# Tuning a minibinder against an ArsR family regulator

The starting design is a helical minibinder of 63 residues, and modelling cannot settle how it sits on its target, an ArsR family transcriptional regulator from Polyangium.

Target sequence: MGDQQDRGSKPDGGLRTSSGPIPTELVQFIQEHVSSLEQLEVMFLLRDTAAREWRAEEVSRELGSSLMSIGRRLEHLAEARFVKVRPTERGPVYQHGPESEEIAALIDAAAKLYKERRLAVIDLVYGRPESDLRAFSDAFMLKKK

Starting design: MSEEDKRAIRVAKKGAEDAENFGVREPRDIYVDVMRKLDSDPEVSDKVAYKYNKILLEALKAQ

Modelled complex:
């Protein structure tokens, strides 16, 4: 006998958050765009300080991360069009600036999910189903043979 | 074991010690701090950091 109290309400039933489903589009967004926990933290730092322009060295100091790694994370966010880049004589500055309302909403949902269910987000980032990829890979190889 | 693997392990151990020394008490927070340090180390490639962070994630789930 499962937990039935929210099945009639459906919209909120998934808020048994330790085990509830995460929307497929949010899963795909995180798995496509977030390659590391550091990337999430850079993304959320900029989101949480949306009015501020950041230099890579400032983000590096704020997060306690190497400048080289932070530079890569910021460049990835710029390539994904989650942040705006403005060149200056002292190097680029970066600012939260998702290209579309859809991207903005996914970043907001990811931030909310991270705050409420941190382990679930970490699992999406690092627990990518290698068995699913391997099973797919193996099935492909078997079909070729 | 490669030199990069040895470094990743050293970084992870040092990260856990540092987190504990800074008063981080929740095991989950310690693991997250360690994962962060692996992601940031300039001498550990993204591939190796990902490999060890998957191992750390499984250890965290076993908590």

All structures here are model-generated, and the binding effects are predicted from their interfaces, not measured. Each step makes its replacements in the best design so far and is compared with it.

## 1. What do Y to K at position 50 and N to F at position 53 do?

Result: The variant is predicted to bind more weakly, so the starting design stays. Both positions lie on the binder's third helix. Neither design has a reliable placement, so contacts cannot explain the difference.

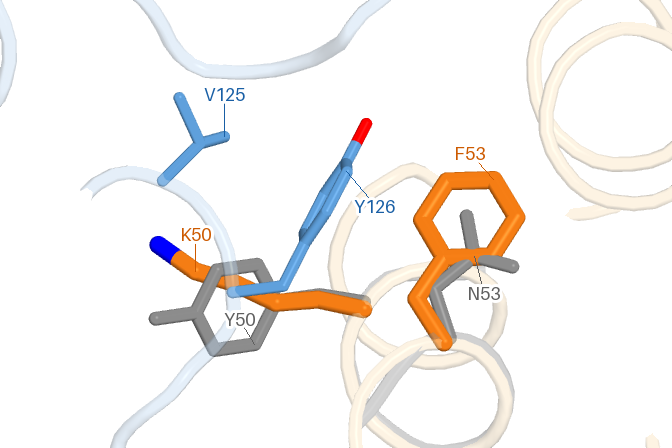
Y to K at position 50 and N to F at position 53, with old side chains gray, new ones orange, and target V125 and Y126 blue. Throughout, dashed lines are the polar contacts of just the one model drawn; the text follows the consensus of the predictions, so the two can differ.

## 2. How does K to E at position 61 fare?

Result: Weaker binding is predicted, and K61 stays. The replacement reverses a charge near the end of helix 3, but the binder's placement remains too uncertain to show why that matters.

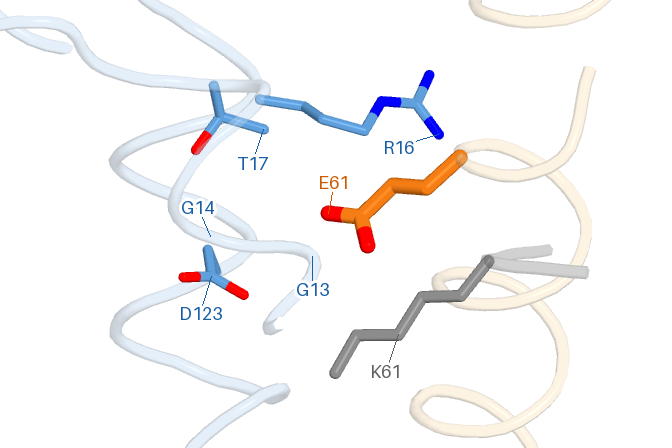
K to E at position 61, with target R16, T17 and D123.

## 3. What about I to K at position 55?

Result: This design is predicted to bind more tightly, and K55 is carried forward. The binder now takes a defined place on the target, although K55, on helix 3, makes no consistent contact with it. The benefit may be indirect, perhaps because lysine suits a water-facing position better than isoleucine.

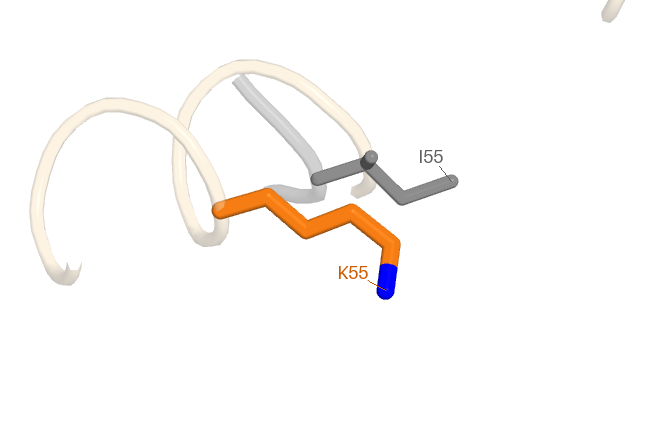
I to K at position 55, with no target residue close enough to show.

## 4. What does S to N at position 40 do?

Result: The variant is predicted to bind far more weakly and is set aside. Binder S40, on helix 2, hydrogen bonds with target E38, S66 and S69 and rests against S65. With asparagine, the binder loses its defined placement, suggesting that a larger polar group does not fit this network.

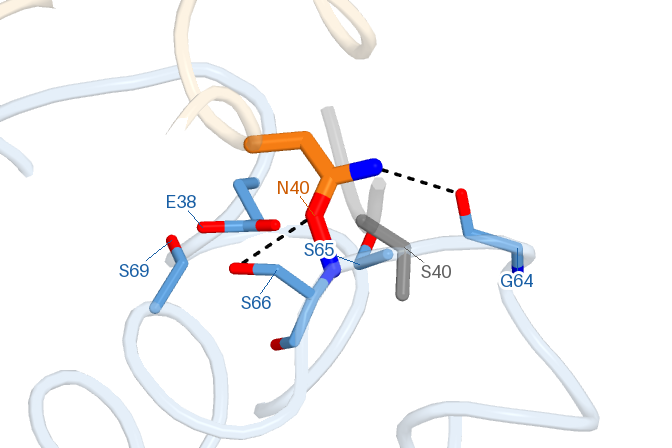
S to N at position 40, with target E38, S65, S66 and S69.

## 5. How does Y to L at position 31 fare?

Result: Predicted binding weakens, so the replacement is not kept. Neither side chain at this helix 2 position touches the target consistently, which leaves the outcome unexplained.

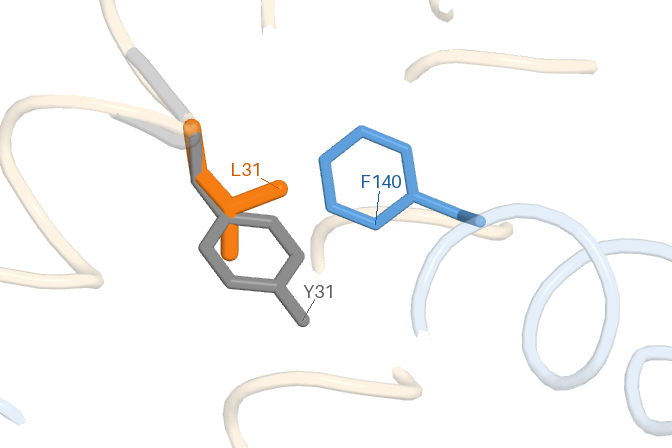
Y to L at position 31, with target F140.

## 6. What about S to Q at position 40?

Result: Much weaker binding is predicted, and S40 stays. The binder again has no reliable placement. Glutamine can form hydrogen bonds, but it is probably too long to reproduce serine's close fit with target E38 and S69.

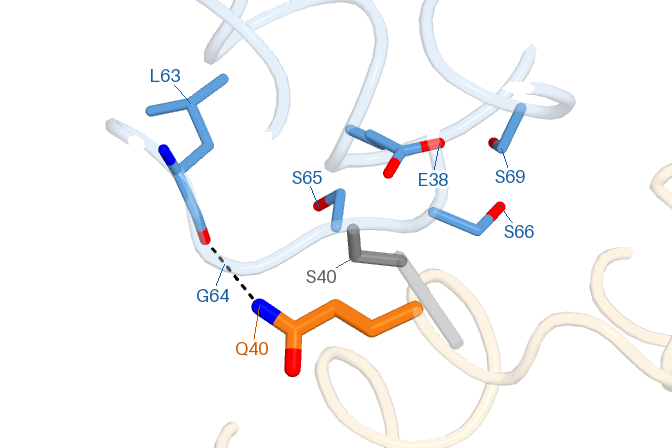
S to Q at position 40, with target E38, S65, S66 and S69.

## 7. What do M to T at position 35 and P to S at position 42 do?

Result: This design is predicted to bind far more weakly, and neither replacement is kept. Binder M35, on helix 2, grazes target L37, I122 and Y126, while binder P42, in the following loop, leans on target M68. The variant cannot be placed reliably. Both replacements remove nonpolar surface, and losing proline may loosen the loop, but their effects cannot be separated.

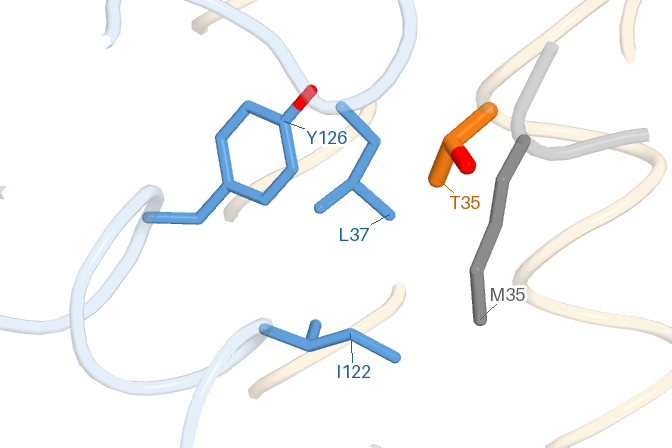
M to T at position 35, with target L37, I122 and Y126.

## 8. How do D to F at position 39 and S to N at position 40 fare?

Result: Predicted binding falls sharply, and the pair is dropped. Binder D39, on helix 2, hydrogen bonds to target Y126 and the backbone of target L37 and E38, which a phenylalanine side chain cannot do. The variant has no settled placement. However, N40 alone causes a large predicted loss in step 4, so the share due to F39 is unknown.

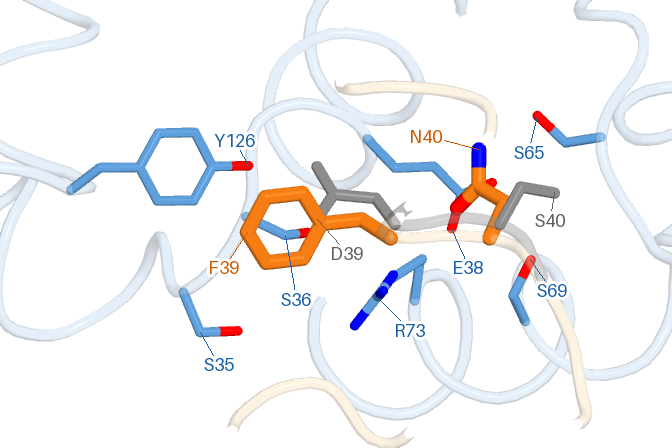
D to F at position 39 and S to N at position 40, with target E38, S69, R73 and Y126.

## 9. What about R to L at position 36 and D to R at position 46?

Result: The variant is predicted to bind much more weakly and is not kept. Binder R36, on helix 2, forms a salt bridge with target E41, and binder D46, on helix 3, pairs with target R72 and R73. Leucine removes a complementary charge, while arginine brings a positive charge toward a positive patch. Either could explain why the placement becomes uncertain.

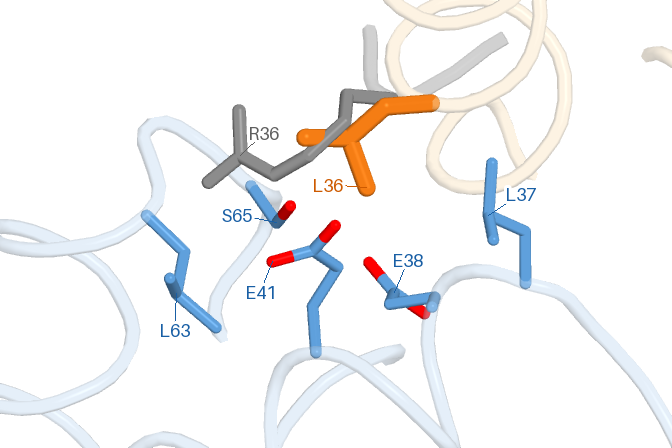
R to L at position 36, with target E41, L63 and S65.

## 10. What does K to L at position 54 do?

Result: Far weaker binding is predicted, so K54 stays. This helix 3 lysine hydrogen bonds to the backbone of target R128, in a loop. Leucine's side chain has no donor to offer, which may be why the binder no longer settles in one place.

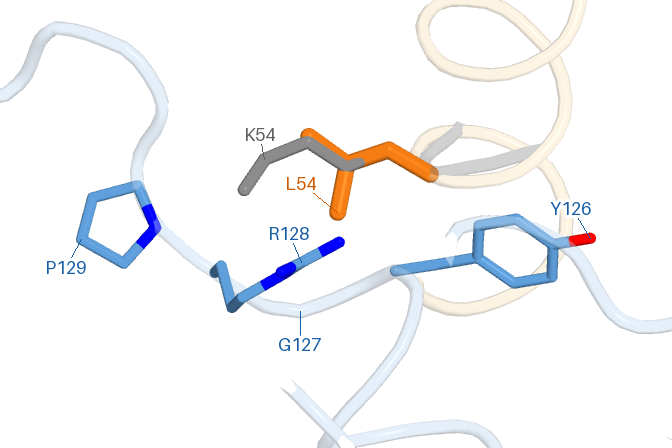
K to L at position 54, with target Y126, G127, R128 and P129.

## 11. How do R to E at position 28 and D to Q at position 29 fare?

Result: The design is predicted to bind more tightly, and both helix 2 replacements join K55. Binder R28 only brushes target D12, G13, R118 and L119, whereas E28 lies against R118. Binder Q29 hydrogen bonds to that arginine in place of D29's salt bridge.

Removing a positive charge beside target R118 plausibly helps, though neither replacement is tested alone. Elsewhere, binder K61 meets target L119, and target S69 switches its hydrogen bond from binder S40 to the backbone of binder D39.

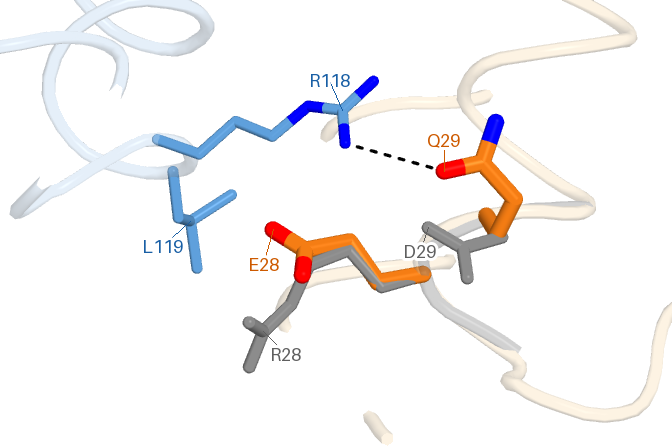
R to E at position 28 and D to Q at position 29, with target R118 and L119.

## 12. What about Y to L at position 31?

Result: Tighter binding is predicted, and L31 enters the best design so far. Neither residue has a lasting target contact. Target S69 returns to binder S40, and binder K54 gains a hydrogen bond to the backbone of target Y126, while binder L57 and K61 lose their packing with target Y126 and L119, respectively.

The same replacement weakens predicted binding in step 5. Only positions 28 and 29 have changed since, so its effect appears to depend on these neighbours, in a way the contacts do not explain.

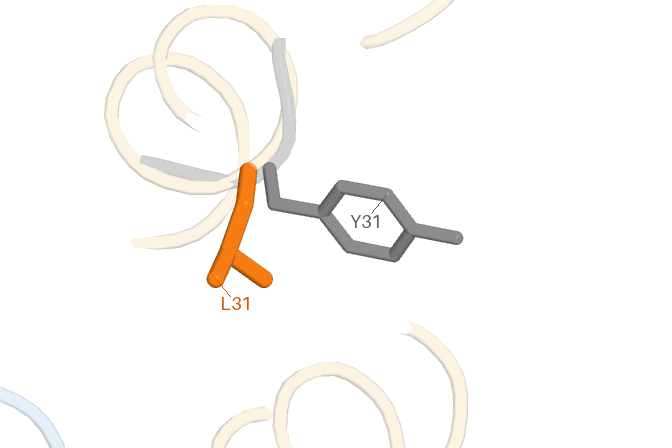
Y to L at position 31, with no target residue close enough to show.

## 13. What does S to L at position 40 do?

Result: This variant is predicted to bind far more weakly, and S40 stays. Leucine touches target E38 and S65 but makes none of serine's hydrogen bonds. Binder D39 also loses its hold on target E38, and binder V32 leaves target R118, although binder E28 reaches target L119. Together with asparagine and glutamine, leucine points to a site that needs a small polar residue.

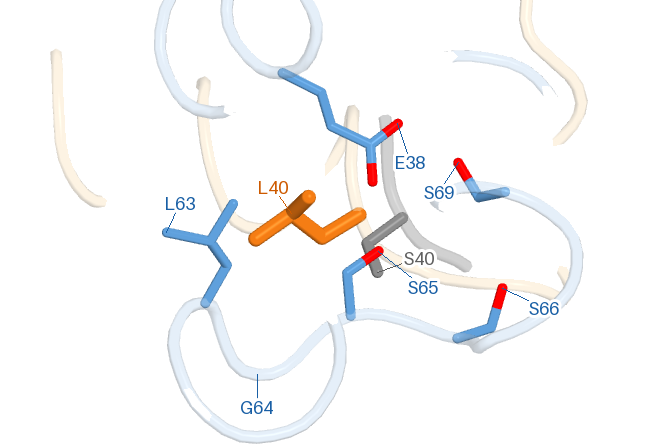
S to L at position 40, with target E38, S65, S66 and S69.

## 14. How do D to Y at position 39 and Y to E at position 50 fare?

Result: Predicted binding is much weaker, so both are dropped. Binder Y50 lies against target Y126 and hydrogen bonds to the backbone of target V125 and Y126, while binder D39 bonds to target L37, E38 and Y126. The variant has no dependable placement, perhaps because it disturbs the contacts around Y126 from both helices at once.

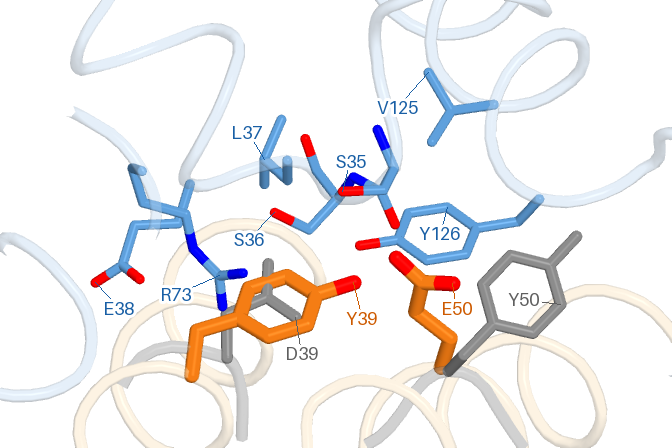
D to Y at position 39 and Y to E at position 50, with target L37, E38, V125 and Y126.

## 15. What about D to Q at position 46?

Result: With glutamine, the design is predicted to bind far more weakly, so D46 remains. The salt bridges to target R72 and R73 give way to simple packing against R72, and the backbone of binder D39 loses its hydrogen bond to R73. New packing by binder E28 and L57 does not compensate. This single replacement suggests that the negative charge matters.

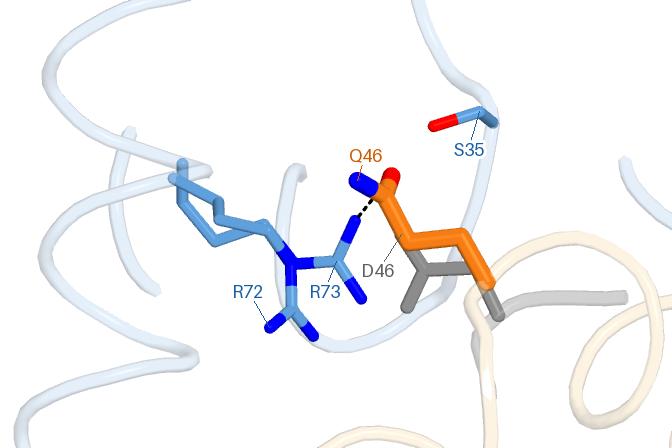
D to Q at position 46, with target S35, R72 and R73.

## 16. What do V to L at position 32 and D to Y at position 39 do?

Result: A large loss in binding is predicted, and neither is kept. On helix 2, L32 touches target R118 and I122, where valine touches L37 and R118. Binder Y39 hydrogen bonds to target E41 but gives up aspartate's network. The binder shifts, meeting target L15 while its M35, R36 and S40 each lose some contact. Bulk at position 39 is a plausible cause, though it is never tested alone.

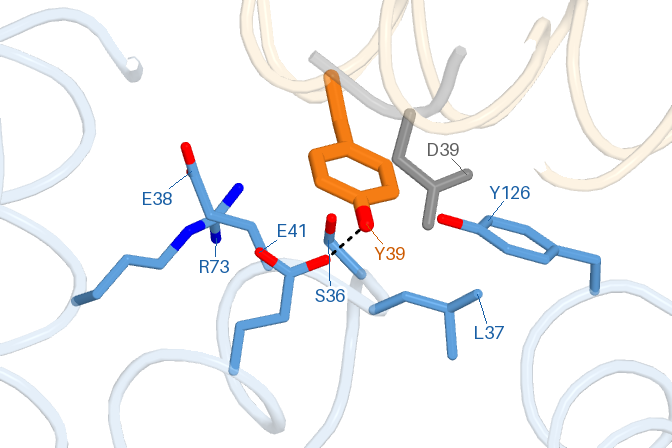
D to Y at position 39, with target L37, E38, E41 and Y126.

## 17. How do M to W at position 35 and Y to F at position 50 fare?

Result: The variant is predicted to bind much more weakly and is set aside. Binder W35 touches the same target residues as methionine: L37, I122 and Y126. Binder F50 rests against target Y126 and L133 but, lacking a hydroxyl, loses the hydrogen bonds to the target backbone. That loss, crowding by tryptophan, or both could be responsible.

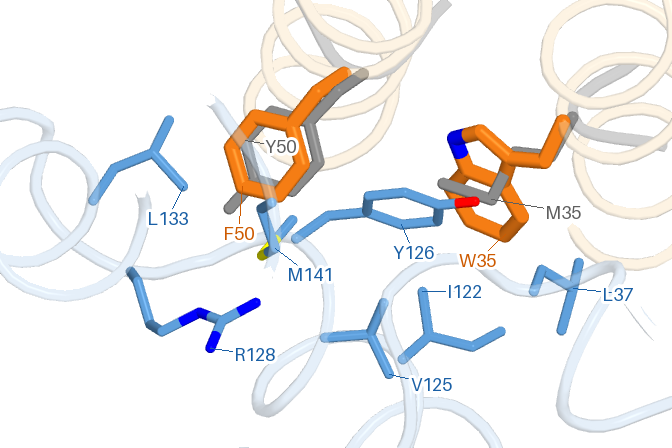
M to W at position 35 and Y to F at position 50, with target L37, I122, V125, Y126 and L133.

## 18. What about V to I at position 32 and Y to R at position 50?

Result: Weaker binding is predicted, leaving the best design so far unchanged. Binder I32 keeps valine's contacts and adds target I122. Binder R50 still lies against target Y126 and bonds to the backbone of target S35 and V125, but neither it nor binder K54 now bonds to the Y126 backbone. These losses may outweigh the extra packing.

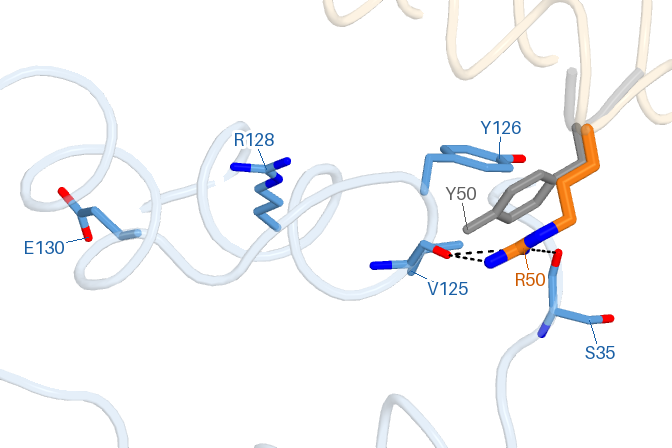
Y to R at position 50, with target S35, V125 and Y126.

## What this target wants from a binder

The best design overall comes from step 12 and is predicted to bind far more tightly than the start. It carries R to E at position 28, D to Q at position 29, Y to L at position 31 and I to K at position 55.

Final design: MSEEDKRAIRVAKKGAEDAENFGVREPEQILVDVMRKLDSDPEVSDKVAYKYNKKLLEALKAQ

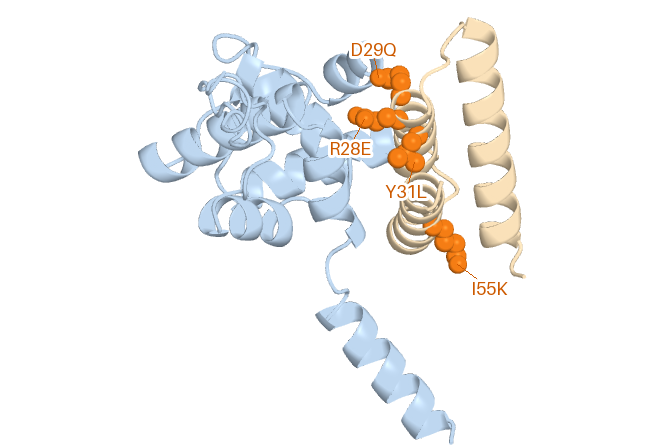
The final complex, with the target pale blue, the binder pale orange and the side chains that differ from the start as orange spheres.

The predictions favor short polar side chains at binder positions 39 and 40. D39 bonds to target Y126 and the backbone of target L37 and E38, while S40 fits among target E38, S65, S66 and S69. Complementary charges extend the interface: binder D46 pairs with target R72 and R73, binder R36 with target E41, and binder K61 with target D123. Binder E28 forms a salt bridge with target R118, supported by a hydrogen bond from binder Q29.

Nonpolar binder residues V32, M35, L57 and L60 cover the target patch around L37, L119, I122 and Y126, and binder P42 meets target M68. Around target Y126, the favored binder residues are Y50, N53 and K54, all able to donate hydrogen bonds. Away from direct contact, the predictions favor K55, and L31 once E28 and Q29 are present.

The clearest things to avoid are a larger residue at position 40, loss of the negative charge at 46, and leucine at 54. A negative charge at 61 is also disfavored in the starting design. Aromatic residues at 39 and replacements of M35, R36 or Y50 look unfavorable too, though that evidence comes only from paired replacements.